Engineer: The target is heat shock protein HSP20 from Syntrophoarchaeum, possibly just one domain of it.

Target sequence: MVDLPEEVFTTPPRDPIVDLFLADGEIHVTCELLGVDEESIHVCVKERTLVIHATGGMDIHTREIWLPVPVETDEIKKHYKNGVLEIILKQRSS

Starting nanobody, numbered sequentially along the chain: QVQLQESGGGLVQAGGSLRLSCAASGNISYGNSYGWYRQAPGKEREFVAAIDRGGGTLYADSVKGRFTISRDNAKNTVYLQMNSLKPEDTAVYYCASYGTPYWGQGTQVTVSS

Structure prediction before any mutation:
């Protein structure tokens, strides 16, 4: 018996689902991040790039996401649940 | 893997309008957020506009009120309507998906006075 649809867990490899939602004064980024240890998830902003690094088992997961505007680098919130990382960034005041 | 193709650039007189298109294809996640960027000769690439999956938008101050980003999810296409064009808008315009930092070859917009 096939326990789950193979297209969820097998080849061919697909790009992780990453998306960006624009809220008033905030940018919300969602990233599919399956098979990682939650405590291994590190998020930072480097030169207008959101960098996500995590590990799980033998795998290292890295994503770099260009940000449309400058953000506050000391107010990064993250929530991880059900294989999805949500990152909340505040737009920097000009 | 996502492939993005920009089109719709050209030569236009100041005060004129152009509509840019960005067709997304390949092994993509439909409903990603997208953005437009531009780069003039001798300048750094700069943000122009972004649109999220739900239709929320963000614009650079220099284009607010003149440019409108929109999307047609059935066609996997993002548009940039550019009105009241100025010579300062002359640049190569690039489309990007926020899920993958992919830049196409861009489309040239030239605004003559």
């Amino acid at each position: 018996m096939v326990d789950l649809p193979e297209e969820v867990f097998t080849t061919p490899p697909r790009d992780p689902i990453v998306d960006l939602f624009l809220a008033d004064g905030e940018i919300h980024v969602t990233c599919e991040l399956l098979g990682v240890d939650e405590e291994s998830i590190h998020v930072c902003v480097k030169e207008r790039t959101l960098v996500i690094h995590a590990t799980g088992g033998m795998d290292i997961h890295t994503r770099e996401i260009w940000l449309p505007v400058p953000v506050e680098t000391d107010e990064i919130k993250k929530h991880y649940k059900n294989g999805v990382l949500e990152i909340i960034l505040k737009q920097r005041s000009s | 893997q996502v492939q993005l193709q920009e089109s719709g650039g050209g030569l236009v007189q100041a005060g004129g309008s152009l509509r840019l298109s960005c067709a997304a294809s390949g092994n993509i996640s439909y409903g990603n957020s997208y953005g437009w960027y531009r780069q003039a000769p001798g300048k750094e690439r700069e943000f122009v506009a972004a649109i999220d999956r739900g239709g929320g938008t963000l614009y650079a101050d220099s284009v607010k009120g003149r440019f409108t980003i929109s999307r047609d999810n059935a066609k996997n296409t993002v548009y940039l309507q550019m009105n009241s064009l100025k010579p300062e808008d002359t640049a190569v315009y690039y489309c990007a998906s926020y899920g993958t930092p992919y830049w196409g070859q861009g489309t040239q917009v030239t605004v003559s006075s």

Analyst: All structures and outcomes here are computed predictions, untested by experiment.

Engineer: The first trial changes the binder's tyrosine 30 to serine and asparagine 32 to tyrosine in CDR1, arginine 53 to serine in CDR2, and proline 101 to aspartate in CDR3. What happens?

Analyst: The set is predicted to be about neutral. Neither this variant nor the start settles into a reliable position on the target, so there are no contacts to compare. The start remains the current lead.

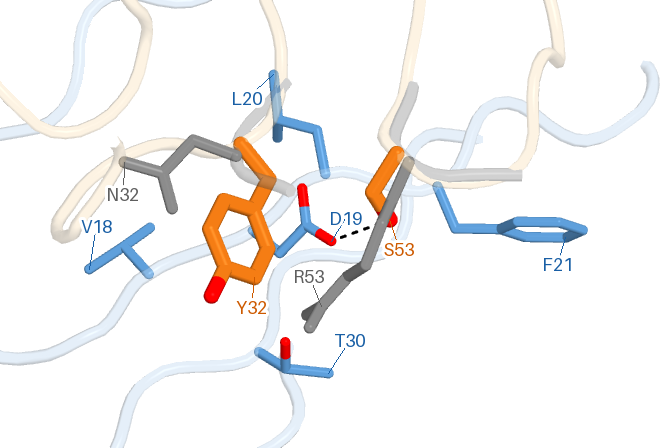
Binder arginine 53 to serine and asparagine 32 to tyrosine near target Val18, Asp19, Leu20 and Phe21, with old side chains gray, new ones orange and target residues blue. Throughout, dashed lines are the polar contacts of just the one model drawn; the text follows the consensus of the predictions, so the two can differ.

Engineer: What about serine 33 to arginine in CDR1, aspartate 52 to lysine and arginine 53 to methionine in CDR2, and glycine 99 to phenylalanine in CDR3?

Analyst: Predicted affinity falls. The placement is still uncertain, so contacts cannot explain why.

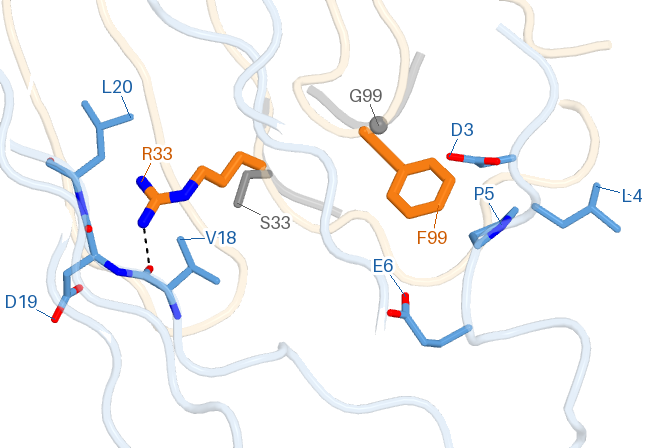
Binder glycine 99 to phenylalanine and serine 33 to arginine, with target Leu4, Val18, Asp19 and Leu20.

Engineer: Suppose serine 33 to arginine comes with asparagine 27 to proline, glycine 56 to aspartate and glycine 99 to tyrosine.

Analyst: That is computed to be unfavorable. These changes span all three loops, and without a dependable complex none can be singled out.

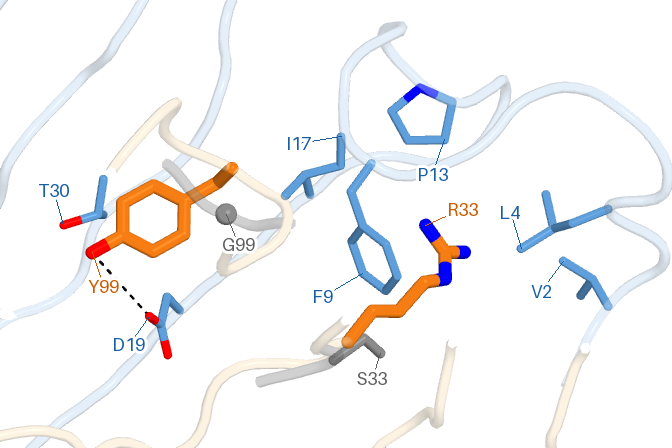
Binder glycine 99 to tyrosine and serine 33 to arginine, with target Phe9, Pro13, Ile17 and Asp19.

Engineer: And serine 29 to tryptophan, glycine 31 to arginine, leucine 58 to isoleucine and glycine 99 to alanine?

Analyst: Together they are predicted to be deleterious. CDR1 gains bulk and charge, but no clear interface emerges to interpret. We stay with the start.

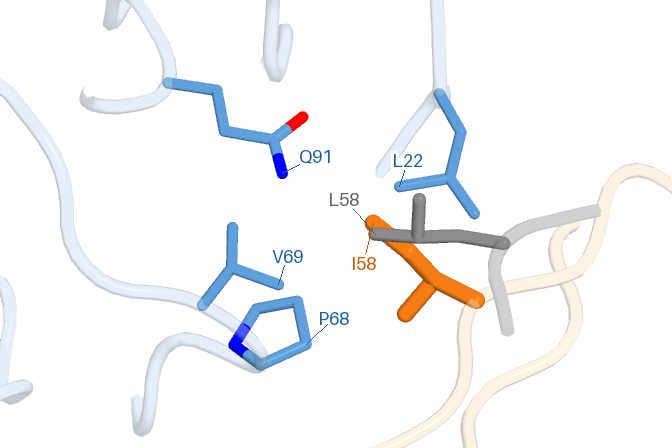
Binder leucine 58 to isoleucine, with target Leu22, Pro68, Val69 and Gln91.

Engineer: What does tyrosine 98 to phenylalanine do, alone in CDR3?

Analyst: Predicted affinity rises sharply. The binder now takes a defined position, with its Phe98 against the target's Trp66 and Pro68. Only a hydroxyl has gone, which suggests that this nonpolar patch suits a plain ring, whereas a hydroxyl would shed water without adequate compensation. This becomes the current lead.

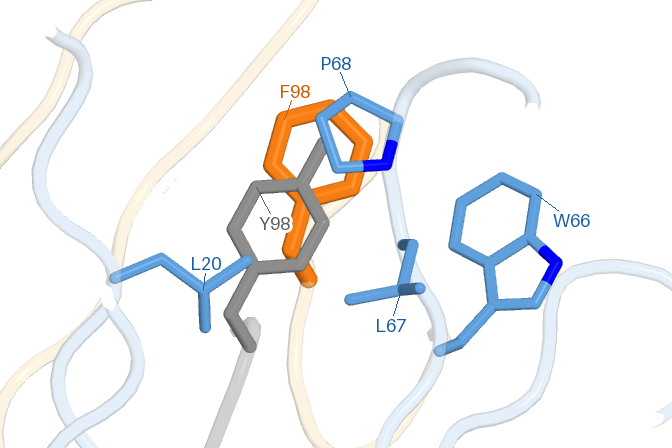
Binder tyrosine 98 to phenylalanine, with target Leu20, Trp66, Leu67 and Pro68.

Engineer: From there, take leucine 58 to tyrosine, serine 97 to leucine, phenylalanine 98 to tyrosine and proline 101 to phenylalanine.

Analyst: The combination is computed to be strongly unfavorable, and the defined placement disappears. In the current lead, binder Leu58 meets target Val69 and Gln91, while binder Phe98, Pro101 and, faintly, Ser97 touch target Trp66. The restored hydroxyl is a suspect, but the other enlarged side chains could also crowd the interface.

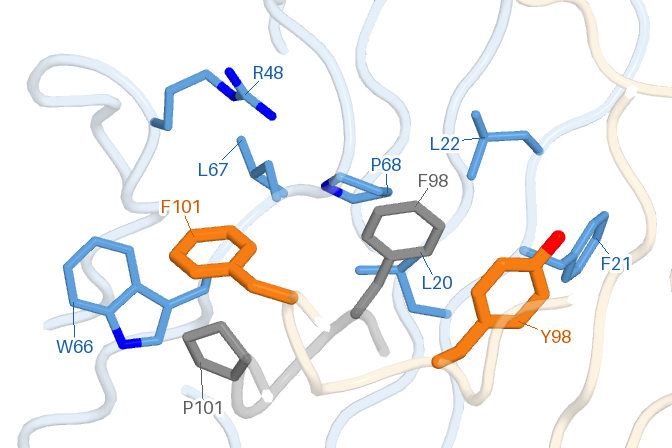
Binder phenylalanine 98 to tyrosine and proline 101 to phenylalanine, with target Leu20, Trp66, Leu67 and Pro68.

Engineer: How about threonine 57 to leucine in CDR2 with serine 97 to glycine in CDR3?

Analyst: Predicted affinity falls. Binder Leu57 only grazes target Leu22, as threonine did, and binder Gly97 loses serine's slight touch on target Trp66. The binder's Arg53 and Leu58 pick up the target's Asp19 and Leu22, respectively. However, its Phe98 leaves target Trp66, and its framework Tyr37 loses hydrogen bonds to target Arg48 and the Pro68 backbone. Those losses may outweigh the gains.

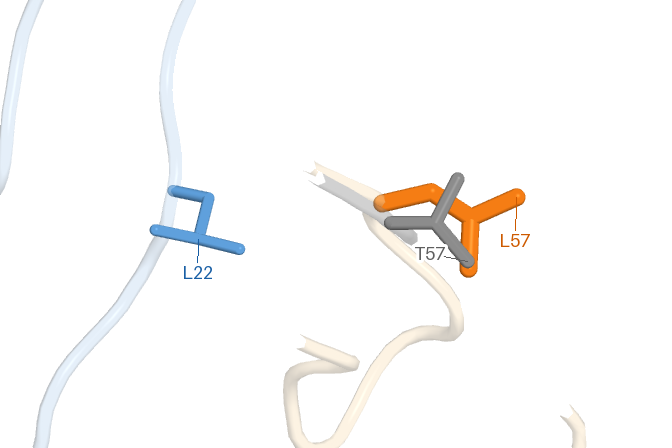
Binder threonine 57 to leucine, with target Leu22.

Engineer: And threonine 57 to tryptophan with leucine 58 to methionine?

Analyst: This pair is predicted to be beneficial. Binder Trp57 still just brushes target Leu22, while binder Met58 lies against target Leu22 and Val69, where leucine met Val69 and Gln91. A flexible, unbranched chain may fit that hydrophobic surface better, although neither replacement is isolated. Both join Phe98 in the current lead.

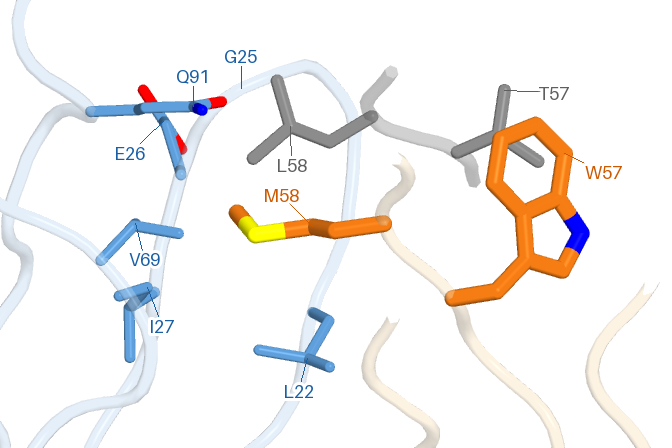
Binder leucine 58 to methionine and threonine 57 to tryptophan, with target Leu22, Ile27, Val69 and Gln91.

Engineer: What follows from aspartate 52 to asparagine with alanine 96 to serine?

Analyst: Predicted affinity drops steeply, and the binder has no reliable placement. Its Asp52 had rested against target Phe21 and Leu22 and hydrogen-bonded to the Leu22 backbone, while its Ala96 had met target Trp66. Asparagine may make that bond less well, or serine may be too polar beside the ring. The trial cannot separate these.

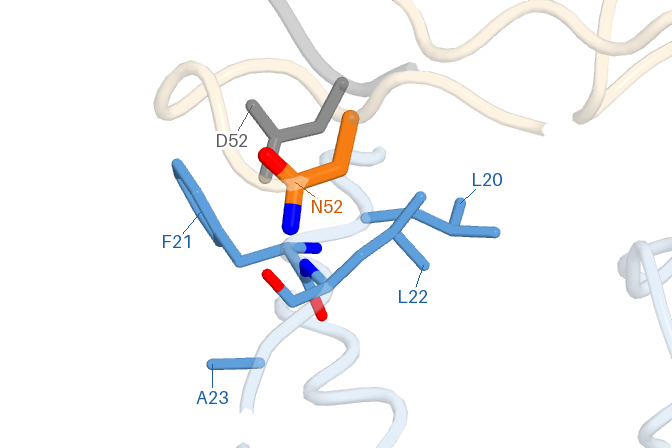
Binder aspartate 52 to asparagine, with target Leu20, Phe21, Leu22 and Ala23.

Engineer: What about just glycine 56 to threonine in CDR2?

Analyst: It is computed to be highly unfavorable. Binder Gly56 lightly touches target Leu22, and with threonine the complex becomes uncertain. In this version of the loop, a branched side chain may lack room or strain the backbone.

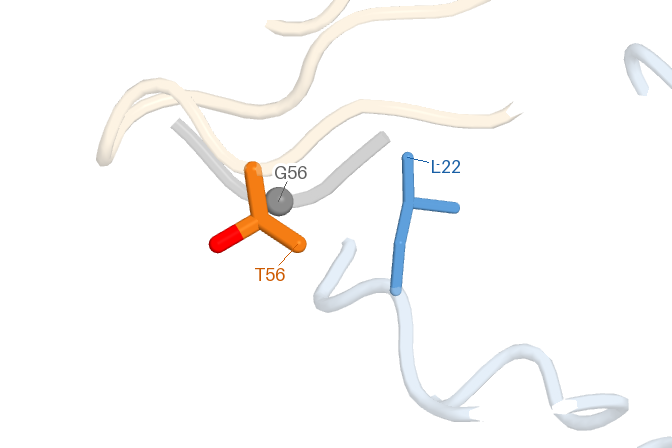
Binder glycine 56 to threonine, with target Leu22.

Engineer: Then aspartate 52 to leucine with methionine 58 to tyrosine?

Analyst: That is predicted to be severely deleterious, leaving no trustworthy arrangement. Leucine's side chain cannot make aspartate's hydrogen bond to the target's Leu22 backbone, and a rigid tyrosine may fit poorly where methionine met target Leu22 and Val69. Either could be responsible.

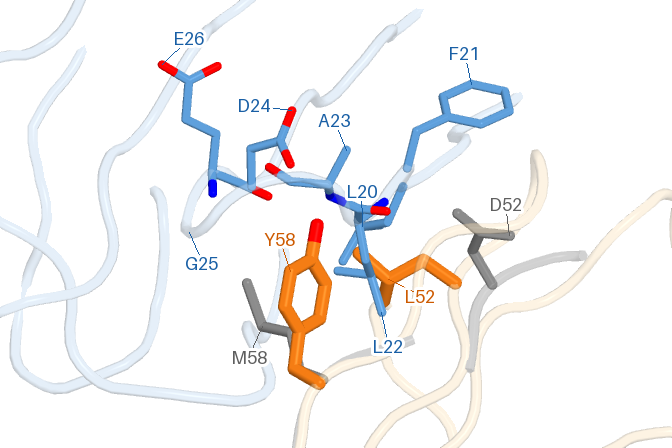
Binder methionine 58 to tyrosine and aspartate 52 to leucine, with target Phe21, Leu22, Gly25 and Glu26.

Engineer: How does glycine 99 to leucine fare?

Analyst: Predicted affinity falls. Binder Leu99 keeps glycine's backbone hydrogen bond with target Trp66 and adds contacts with target Val18, Asp19, Leu20 and Ile65. Binder Ser33 gains packing with target Leu20, while binder Phe98 loses target Leu67. The contacts don't readily explain the decline, though the fit may be cramped in this setting.

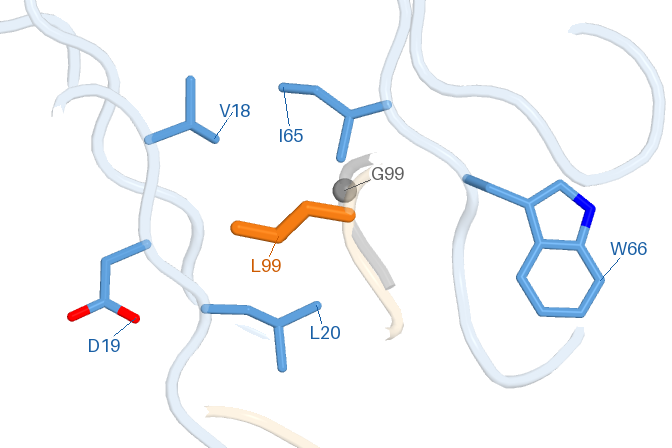
Binder glycine 99 to leucine, with target Val18, Asp19, Leu20, Ile65 and Trp66.

Engineer: And serine 33 to arginine by itself?

Analyst: The replacement is computed to be very unfavorable. Binder Ser33 hydrogen-bonds to the target's Leu20 backbone, whereas with arginine no stable placement is apparent. A long, charged side chain probably cannot fit so close to that strand.

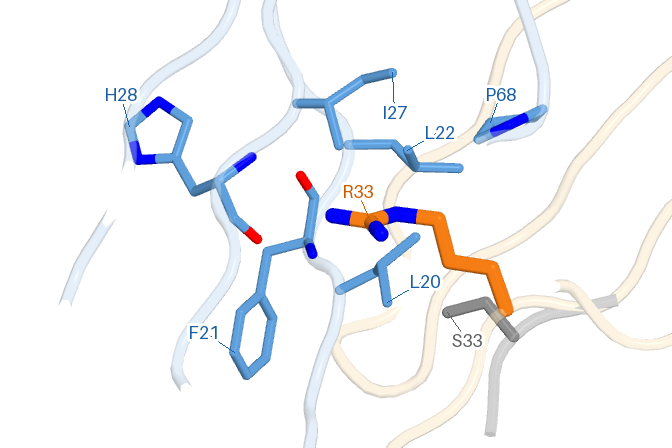
Binder serine 33 to arginine, with target Leu20, Phe21, Leu22 and Ile27.

Engineer: Consider tyrosine 30 to methionine with serine 97 to glycine.

Analyst: Predicted affinity falls a long way. Binder position 30 has no lasting target contact either way, and position 97 still skims target Trp66. Binder Phe98 trades target Trp66 for Leu20. It also left Trp66 in the earlier Gly97 variant, so serine may help shape CDR3, but these modest changes don't account for the size of the drop.

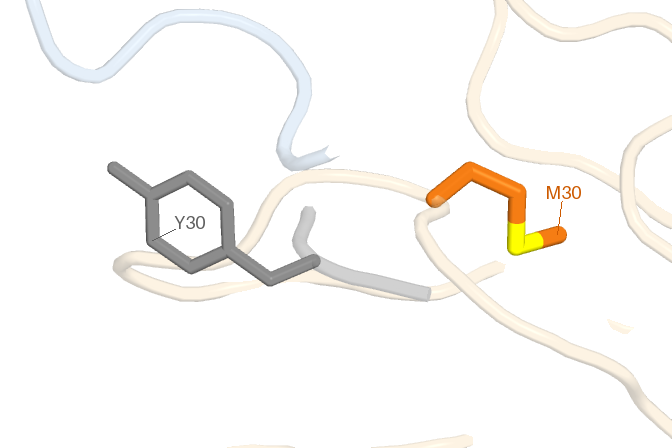
Binder tyrosine 30 to methionine, with no target residue near enough to draw.

Engineer: What if the only replacement is phenylalanine 98 to tyrosine?

Analyst: It is predicted to be strongly deleterious. Binder Tyr98 keeps the contacts with target Trp66, Leu67 and Pro68 and even adds Leu20. Since the hydroxyl is the sole difference, this supports the inference that a polar tip is costly among these nonpolar residues.

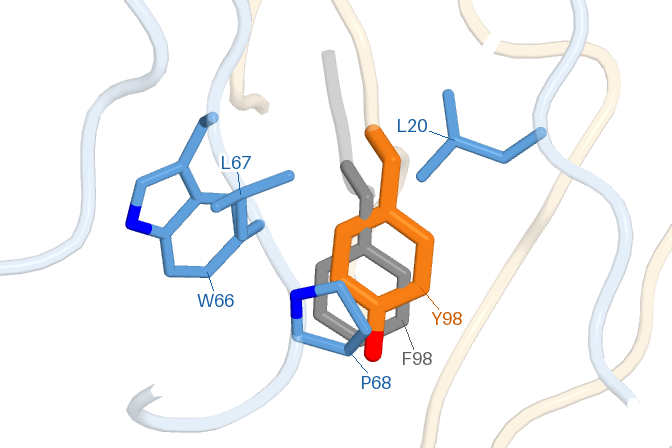
Binder phenylalanine 98 to tyrosine, with target Leu20, Trp66, Leu67 and Pro68.

Engineer: Now tryptophan 57 to threonine, methionine 58 to leucine, phenylalanine 98 to tyrosine and glycine 99 to serine?

Analyst: Predicted affinity plunges. This amounts to the starting binder with Ser99, and like the start it has no well-defined position. The packing of binder Met58 and Phe98 is gone, and serine's own effect cannot be judged.

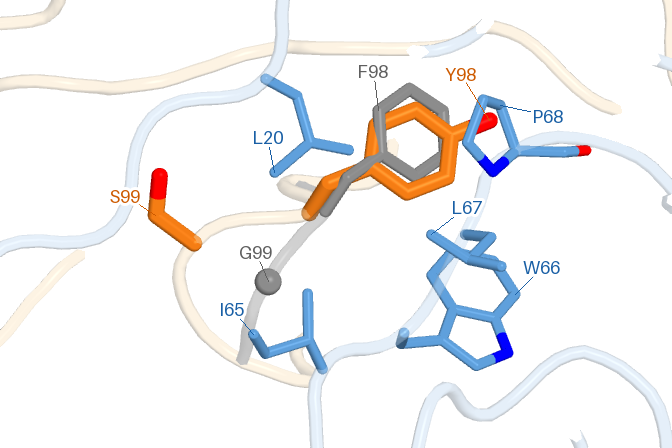
Binder phenylalanine 98 to tyrosine and glycine 99 to serine, with target Leu20, Ile65, Trp66 and Pro68.

Engineer: What about serine 33 to glycine, glycine 54 to phenylalanine, glycine 56 to threonine and glycine 99 to leucine?

Analyst: The group is computed to be favorable and becomes the current lead. Binder Phe54 reaches target Phe21, where glycine had no steady contact, and binder Thr56 turns a faint touch on target Leu22 into packing. Binder Leu99 covers target Val18 and Leu20, although the backbone bond to Trp66 goes, as does the bond from binder Ser33 to target Leu20.

The binder seems to shift. Its Phe47 moves from target Pro68 to Pro70, its Met58 and Tyr59 backbone gain target Gln91, and its Phe98 releases target Trp66 and Leu67. Thr56 and Leu99 were each unfavorable alone, so context matters. Perhaps Gly33 makes room or Phe54 steadies the new fit, but no single replacement can take the credit.

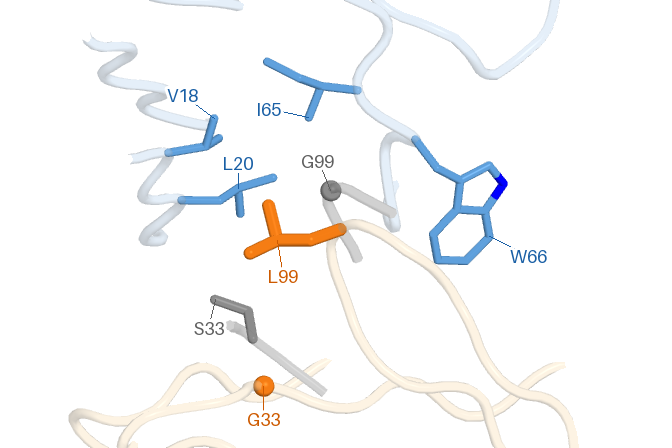
Binder glycine 99 to leucine and serine 33 to glycine, with target Val18, Leu20, Ile65 and Trp66.

Engineer: And methionine 58 to tryptophan with tyrosine 59 to asparagine?

Analyst: That is predicted to be deleterious. Binder Met58 spans target Leu22, Gly25, Glu26, Ile27, Val69 and Gln91. Tryptophan hydrogen-bonds to Gln91 but packs only against that residue and Gly25. Binder position 59 loses its backbone bond to target Gln91, and binder Asp61 loses a bond to target Ser94. The new bond probably cannot repay these losses, so the current lead stands.

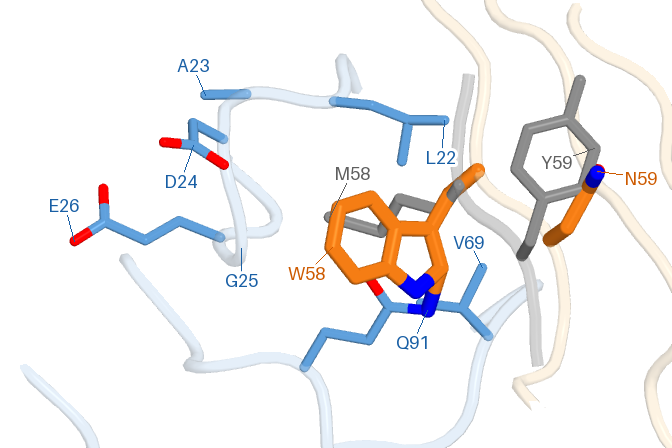
Binder methionine 58 to tryptophan and tyrosine 59 to asparagine, with target Leu22, Gly25, Glu26, Val69 and Gln91.

Engineer: Which design is best overall?

Analyst: The one carrying Gly33, Phe54, Thr56, Trp57, Met58, Phe98 and Leu99. Its predicted affinity is far above the start's, and its interface is modelled with confidence.

Final sequence: QVQLQESGGGLVQAGGSLRLSCAASGNISYGNGYGWYRQAPGKEREFVAAIDRFGTWMYADSVKGRFTISRDNAKNTVYLQMNSLKPEDTAVYYCASFLTPYWGQGTQVTVSS

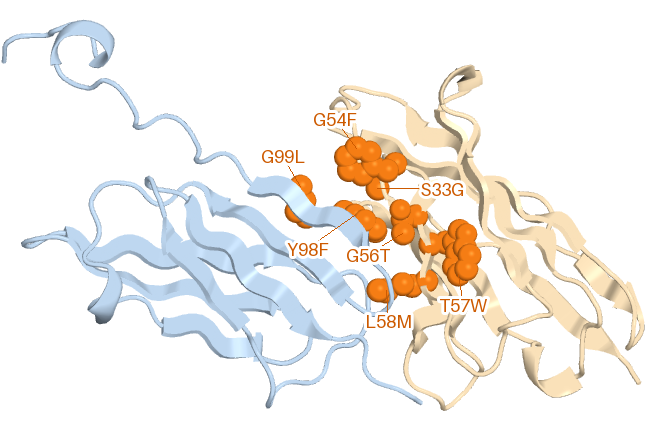
The whole final complex, with the target pale blue, the binder pale orange and side chains that differ from the start as orange spheres.

Engineer: So what does this target want from a binder?

Analyst: The predictions favor hydrophobic coverage of the target's strand from Val18 to Leu22 and its patch from Trp66 to Pro70. The clearest preference is phenylalanine over tyrosine at binder position 98, against target Leu20 and Pro68. A flexible methionine at 58 suits the surface around target Leu22, Ile27 and Val69. Binder Tyr37, Pro101 and Trp103 gather around target Trp66, and binder Phe47 covers target Val69 and Pro70. Binder Phe54, Thr56 and Leu99 add packing along the strand, but are supported only as a group with Gly33.

Polar contacts complete the modelled fit. Binder Asp52 bonds to the target's Leu22 backbone, binder Arg53 forms a salt bridge with target Asp19, and the binder's Tyr59 backbone and Asp61 bond to target Gln91 and Ser94, respectively.

The predictions argue against tyrosine at binder position 98, arginine at 33, and adding Thr56 or Leu99 alone. Replacing Asp52, putting an aromatic at 58 or putting glycine at 97 also fares poorly, though only seen alongside other replacements.